# Mutating a minibinder against a MarR-type protein

The target is an HTH marR-type domain-containing protein from Hyphomicrobiales: MAEARKPGFSDCNNATLRRAARSLGRFYDDALAPSGLKGTQFGLLFQIHIGDEPAMGTIAEALIMDLSALGHTLKPLIRDGYVETFADKDDRRVKRVRLTPRGQAKLDEALEFWSIAQQQFEKKVGAEQAAKLRAALDAVADLDLEMPTAALSP

The starting binder has 81 residues: MSEEEIIRAVAERLEEAIRKGRPMLQLKDGTTGYYALLDSGSVVLITYNPRKGKVKVSSARYPPELLEEIKKRALEIFEAQ

Here is the predicted structure of the unmutated complex.
């Protein structure tokens, strides 16, 4: 059966993902706006909380970010007093991150707004379909994607 | 809502989330995160680190004394698994 084509680059795996990410990202950013956080900042505070003073490398790996990108994302959160960095007790080359009391309070506040976004999205799409979407996205994120050199060679 | 009703509601949501296999987040070390959304709109965040045997509980709305009681109940739930 022929399906209606969506606008844009609809057969491209990358473009489809990016378009959905922008749309969903705006939806969550709008819900979180009263907290003063963007969705990516909320996600970072949550990762720091659940990781229990995690090493920078652990956060970077969990979020599939390089350390430079993570540092840039952390900078405003450190400036605003939500997050602080410190050297690992046993290996001073290892940098760790923790929430300040102000950062914990901000995370707790933002969770209530985030839960509204979760509920509203799942109301629109259905809880089962939302779960399937997350599973498909997790499967992609968990792939060890590496372009074979041979595929690019003559 | 009384404190006992809050503790019971959080426990029910946590048990349901565990039964459904739906953690909010799971780390490689086995640490899991769940949340309990109460009818009031209050959210209680619950994390469990099985290697340390530690539960953390946080909320925008509840005092530390109540969070400690929720933490005890959550730990009982996780350890009964």
């Amino acid at each position: 059966m022929a399906e209606a084509r969506k606008p844009g680059f609809s057969d491209c795996n990358n473009a489809t993902l990016r378009r959905a990410a922008r749309s969903l990202g705006r939806f969550y950013d709008d819900a979180l706006a009263p907290s003063g956080l963007k969705g990516t900042q909320f996600g970072l505070l949550f990762q720091i909380h659940i990781g229990d003073e995690p090493a920078m490398g652990t956060i970077a790996e969990a979020l599939i970010m390089d350390l430079s990108a993570l540092g840039h994302t952390l900078k405003p959160l450190i400036r605003d007093g939500y997050v602080e960095t410190f050297a690992d007790k046993d290996d001073r080359r290892v940098k760790r991150v923790r929430l300040t009391p102000r950062g914990q309070a901000k995370l707790d506040e933002a969770l209530e707004f985030w839960s509204i976004a979760q509920q509203q999205f799942e109301k629109k799409v259905g809880a089962e379909q939302a779960a399937k979407l997350r599973a498909a996205l997790d499967a992609v994120a968990d792939l060890d994607l590496e372009m074979p050199t041979a595929a690019l060679s003559p | 809502m009384s404190e006992e009703e809050i503790i019971r509601a959080v426990a029910e949501r946590l048990e349901e989330a565990i039964r459904k296999g739906r953690p909010m987040l799971q780390l490689k070390d086995g640490t899991t995160g769940y949340y309990a959304l109460l009818d009031s709109g209050s959210v209680v965040l619950i994390t469990y680190n099985p290697r340390k045997g530690k539960v953390k509980v946080s909320s925008a709305r509840y005092p530390p004394e109540l969070l400690e009681e929720i933490k005890k109940r959550a730990l009982e739930i996780f350890e009964a698994q």

The binder lays a four-stranded sheet across a mostly helical site. Target residues Phe46, Ile50, Leu111 and Trp114 offer a hydrophobic surface, accompanied by the polar His49 and Gln119 and the acidic Asp52, Glu61, Asp108 and Glu112.

All structures and rankings here are computed predictions, not laboratory measurements. Each variant is compared with the baseline, the best design so far, and its mutations are kept only if it ranks higher.

## Methionine 24 to tyrosine

Binder Met24, in the first strand, rests against target Phe46 and Trp114. With tyrosine there, the variant ranks lower. The ring reaches the same residues, but contacts shift elsewhere, and binder Lys28 loses its salt bridge to target Glu61. A rigid ring may fit less easily than flexible methionine.

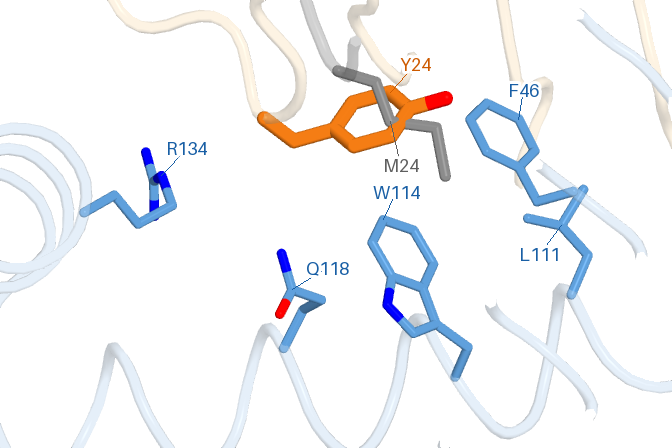
Methionine 24 (gray) to tyrosine (orange), with target residues including Phe46, Leu111 and Trp114 in blue. In every panel, a dashed line is a polar contact in that particular model; the text goes by what most predictions agree on, which may be fewer bonds.

## Serine 59 to lysine

Ser59, in a binder loop, only grazes target Asp108. The lysine variant ranks far lower. It cannot be placed reliably on the target, so no contacts explain why a positive charge fares poorly beside this acidic patch.

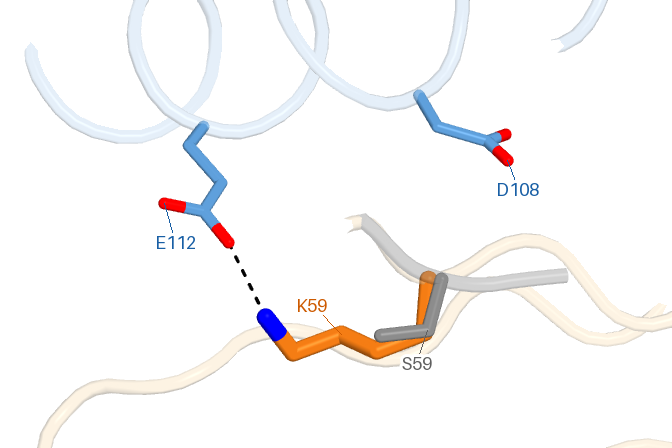
Serine 59 to lysine, with target Asp108 and Glu112.

## Serine 58 to asparagine

In the fourth strand, binder Ser58 hydrogen-bonds to target Asp108. Asparagine ranks lower. It keeps that bond and adds one to target His49, but binder Leu45 loses contact with that histidine. The larger side chain may disturb the packing nearby.

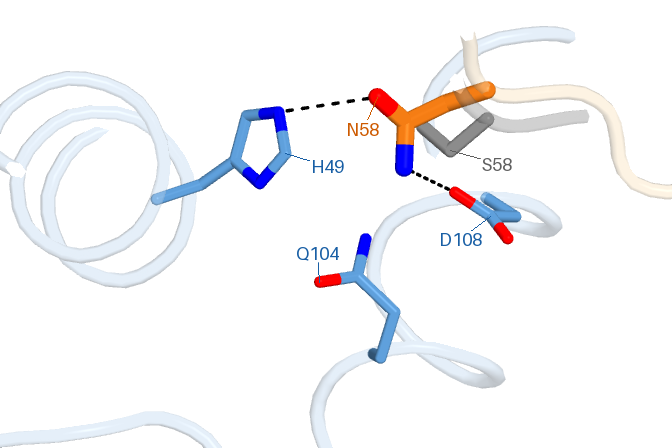
Serine 58 to asparagine, with target His49, Gln104 and Asp108.

## Serine 42 to alanine

Binder Ser42, in the third strand, has only marginal contact with target Glu112. This variant ranks far higher and becomes the baseline. Alanine is just as peripheral, and binder Thr47 loosens against target Ile50, so the contacts do not explain the gain.

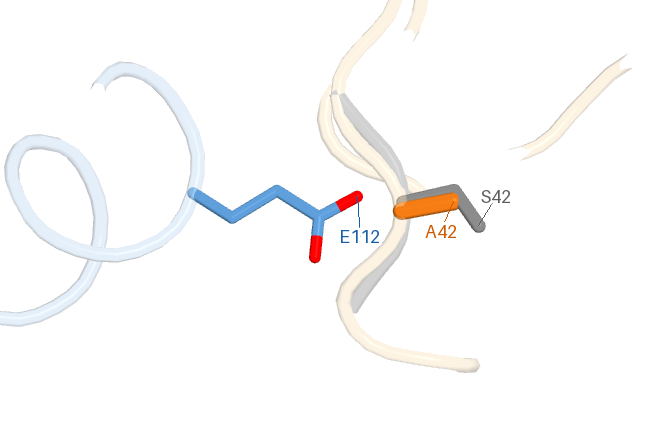
Serine 42 to alanine, beside target Glu112.

## Methionine 24 to tyrosine and arginine 61 to phenylalanine

Binder Met24 lies against target Phe46 and Trp114, while Arg61, in a binder loop, forms a salt bridge with target Glu112. Together the mutations rank far lower, and the binding arrangement is uncertain. Phenylalanine cannot form the salt bridge, which may add to the cost seen earlier for tyrosine alone.

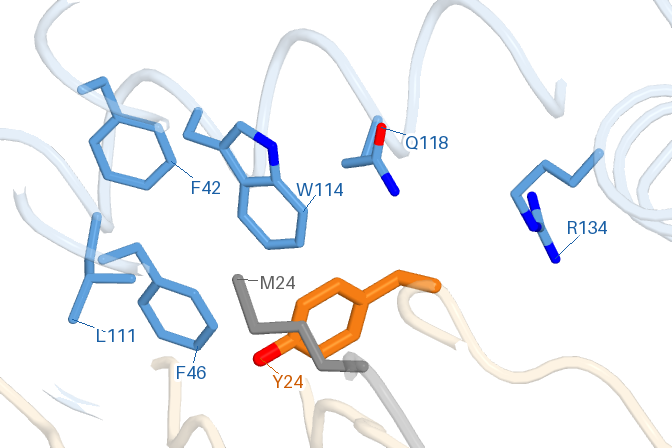
Methionine 24 to tyrosine, with target residues including Phe42, Phe46 and Trp114.

## Alanine 11 to leucine and threonine 47 to valine

Ala11, in the binder's first helix, has no lasting contact with the target, and Thr47, in its third strand, brushes target His49 and Ile50. The pair ranks higher, and both mutations join the baseline. Binder Val47 now sits against target Ile50, while binder Lys52 regains a salt bridge to target Asp52 and binder Lys56 settles against target His49. Trading a hydroxyl for a methyl plausibly suits the isoleucine. Leu11 stays off the interface, but its share of the gain cannot be separated.

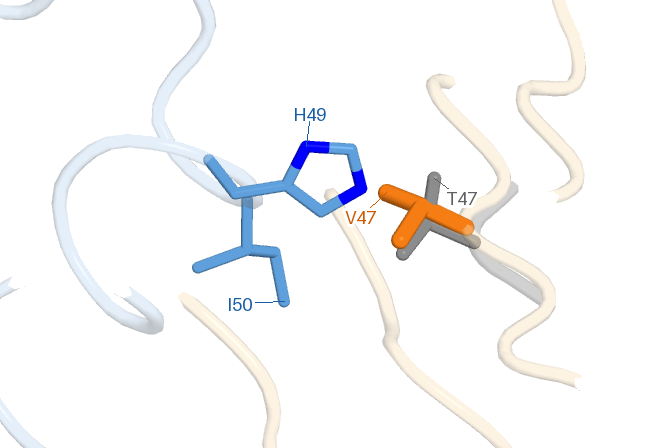
Threonine 47 to valine, with target His49 and Ile50.

## Lysine 52 to glutamine

From a binder loop, Lys52 pairs with target Asp52. The ranking is essentially unchanged with glutamine. It hardly reaches the aspartate, suggesting that this salt bridge is dispensable, perhaps because binder Lys56 pairs with the same residue.

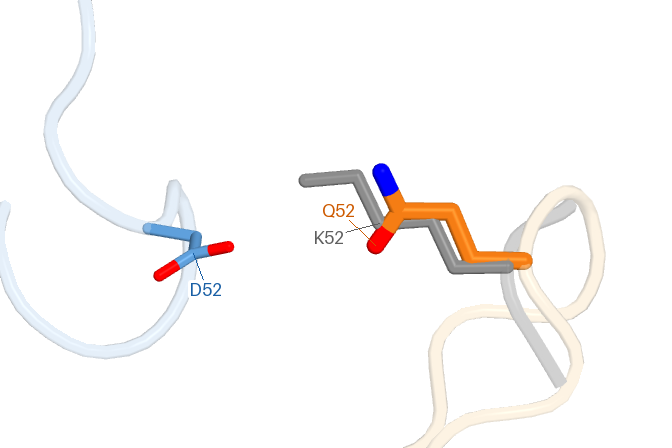
Lysine 52 to glutamine, beside target Asp52.

## Leucine 37 to phenylalanine

Binder Leu37, in the second strand, leans on target Gln119. Phenylalanine ranks far lower. The ring meets target Ser115 instead, and binder Ser58 loses the hydrogen bond it makes to target Gln104 in the baseline. The extra bulk may shift the sheet.

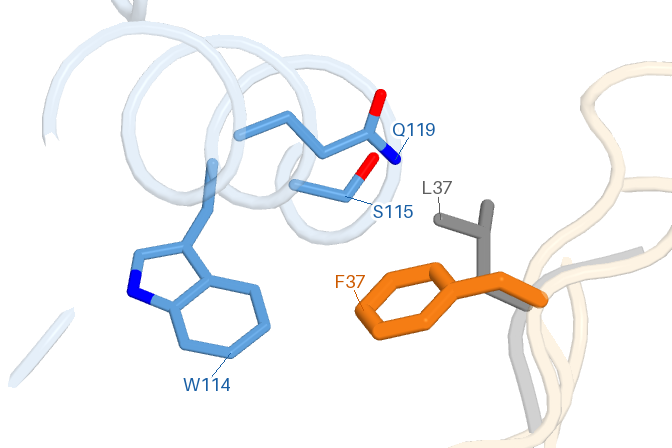
Leucine 37 to phenylalanine, with target Trp114, Ser115 and Gln119.

## Lysine 56 to arginine

In the fourth strand, binder Lys56 touches target His49, hydrogen-bonds to its backbone and forms a salt bridge with target Asp52. Arginine ranks about level with the baseline. It keeps both polar links and adds a bond to the backbone of target Ile50. The loss of binder Lys52's salt bridge and of binder Thr31's contact with Ile50 may offset that addition.

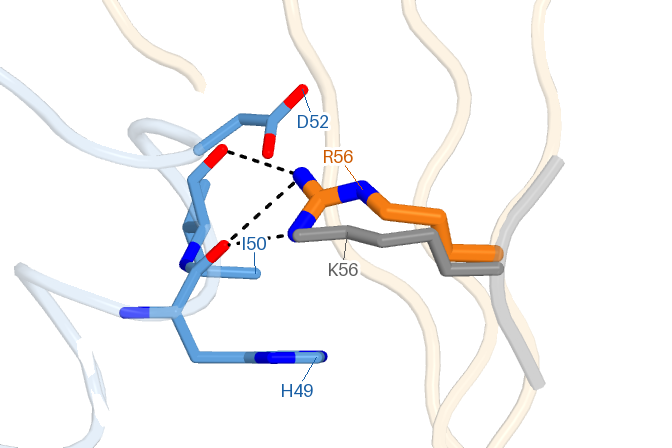
Lysine 56 to arginine, with target His49, Ile50 and Asp52.

## Leucine 25 to methionine and arginine 61 to leucine

Binder Leu25, in the first strand, covers target Phe46 and Ile50, and binder Arg61 pairs with target Glu112. The combination ranks far lower. Methionine retains the old contacts and adds target Gln47, whereas Leu61 touches the glutamate without a salt bridge. The missing charge is the likelier cause, though neither mutation is tested alone.

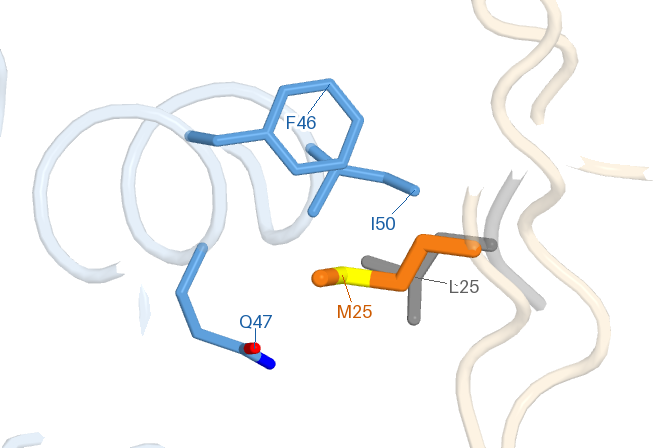
Leucine 25 to methionine, with target Phe46, Gln47 and Ile50.

## Threonine 31 to isoleucine and alanine 60 to valine

Binder Thr31, in the second strand, contacts target Ile50, and Ala60, in a binder loop, sits against target Asp108. This variant ranks lower. Ile31 makes only glancing contact, Val60 extends to target Glu109 and Glu112, and binder Lys56 loses its salt bridge. More hydrophobic bulk among acids may be unfavorable, but either mutation could be responsible.

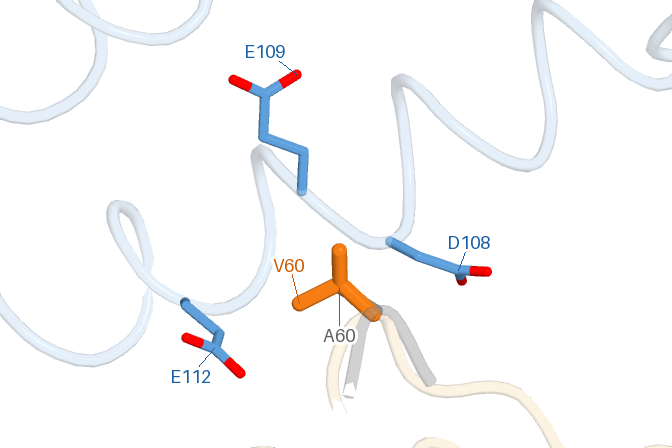
Alanine 60 to valine, with target Asp108, Glu109 and Glu112.

## Leucine 37 to histidine

Binder Leu37 rests on target Gln119. Replacing it with histidine gives a variant that ranks far lower. Histidine hydrogen-bonds to target Ser115 and Gln119, yet binder Ser58 again loses its bond to target Gln104. Both rings fare poorly here, so shape probably matters more than added hydrogen bonds.

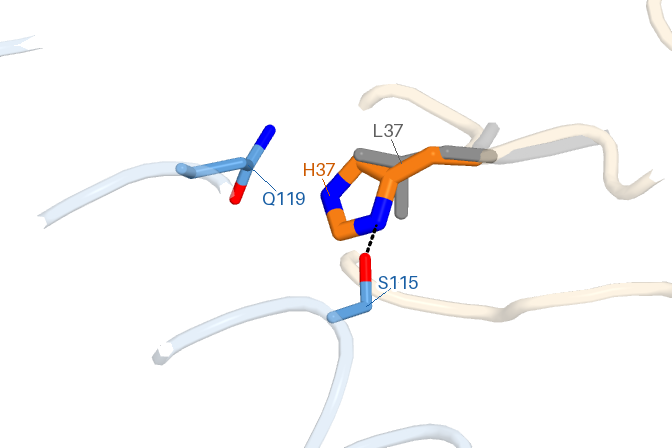
Leucine 37 to histidine, with target Ser115 and Gln119.

## Leucine 45 to tyrosine

Binder Leu45, in the third strand, nestles among target Phe46, His49 and Leu111. Tyrosine ranks far lower. It loses the histidine contact, binder Val43 parts from target Leu111, and binder Ser58 parts from target Gln104. The space is probably too tight for a large ring with a polar tip.

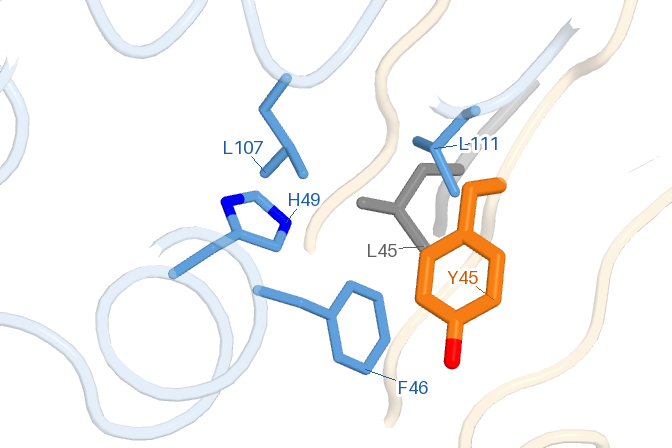
Leucine 45 to tyrosine, with target Phe46, His49, Leu107 and Leu111.

## Leucine 27 to alanine and glycine 33 to asparagine

Binder Leu27, in the first strand, presses on target Ile50, which binder Gly33, in the second, scarcely reaches. The two mutations together rank lower. Asn33 gains contact with target Phe46 and Ile50, but Ala27 has no stable partner and binder Lys56 loses its salt bridge. Removing leucine's hydrophobic cover and placing an amide against nonpolar residues could both contribute.

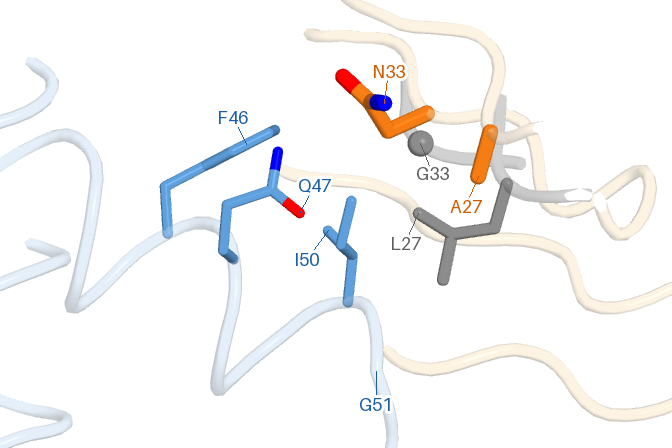
Leucine 27 to alanine and glycine 33 to asparagine, with target Phe46, Gln47, Ile50 and Gly51.

## Glycine 33 to alanine

Lacking a side chain, binder Gly33 only skims target Ile50. Alanine ranks higher and enters the baseline. Its methyl meets target Phe46 and Ile50 with no contacts lost elsewhere, probably filling a small hydrophobic gap.

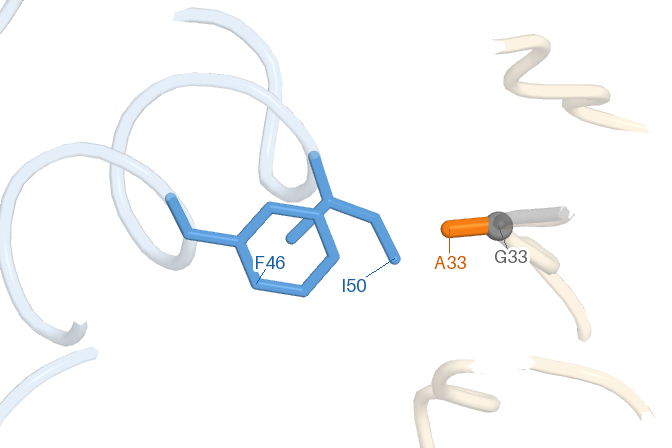
Glycine 33 to alanine, with target Phe46 and Ile50.

## Threonine 31 to valine

Binder Thr31 lies against target Ile50. Valine leaves the ranking about where it was. The similarly shaped side chain keeps the contact, suggesting that the hydroxyl matters little here.

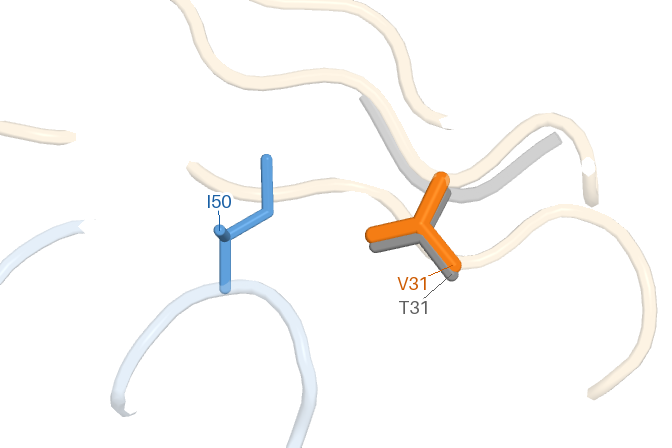
Threonine 31 to valine, beside target Ile50.

## Serine 58 to leucine

In the baseline, binder Ser58 hydrogen-bonds to target Gln104 and Asp108. The leucine variant ranks far lower. It touches target His49 and Asp108 but makes neither bond. Taken with the asparagine result, this suggests a need for a side chain that is both small and polar.

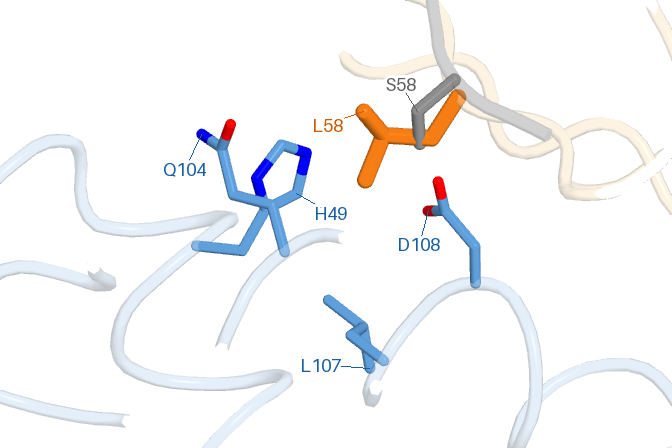
Serine 58 to leucine, with target His49, Gln104, Leu107 and Asp108.

## Leucine 25 to phenylalanine

Binder Leu25 contacts target Phe46 and Ile50. Phenylalanine ranks about the same, so leucine stays. The ring keeps both contacts and adds target Gln47, so there appears to be room here but little to gain by filling it.

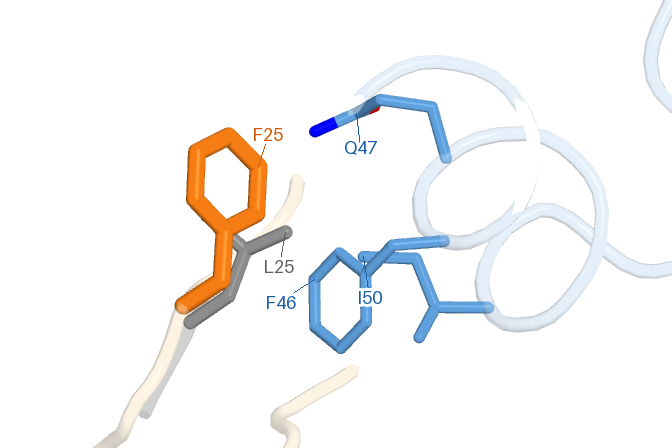
Leucine 25 to phenylalanine, with target Phe46, Gln47 and Ile50.

## The resulting design

The best design carries alanine 11 to leucine, glycine 33 to alanine, serine 42 to alanine and threonine 47 to valine. It ranks far higher than the start, and its interface is predicted with confidence.

Its sequence is: MSEEEIIRAVLERLEEAIRKGRPMLQLKDGTTAYYALLDSGAVVLIVYNPRKGKVKVSSARYPPELLEEIKKRALEIFEAQ

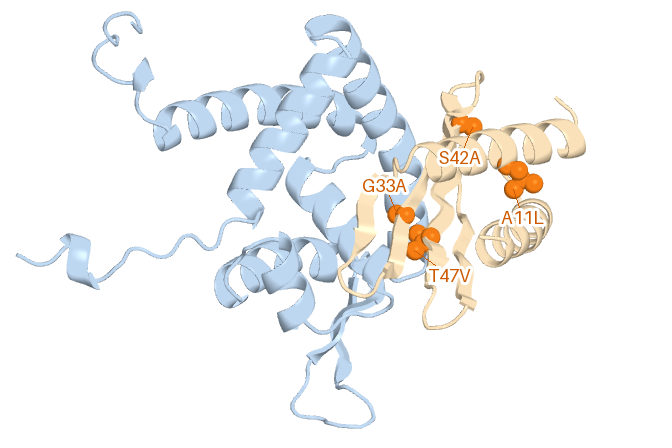
The final complex, with the target pale blue, the binder pale orange and the side chains that differ from the start as orange spheres.

## What this target wants from a binder

The predictions favor a closely fitted hydrophobic sheet over target Phe46, Ile50, Leu111 and Trp114. Binder Met24, Leu25, Leu27, Tyr35, Val43 and Leu45 supply most of it, with the small Ala33 and Val47 filling in. Alanine is also strongly favored over serine at binder position 42, for reasons the contacts do not reveal.

Among the polar contacts, the predictions favor a small hydrogen-bonding serine at binder position 58, facing target Gln104 and Asp108, and probably a positive charge at 61, facing target Glu112. Lysine and arginine serve about equally at binder position 56, while the charge at 52 appears optional.

The changes to avoid in the binder, on these predictions, are rings at 24, 37 and 45, larger side chains at 58 and lysine at 59, although position 25 tolerates a ring. New hydrogen bonds bring no predicted benefit in these variants when they come at the expense of existing contacts.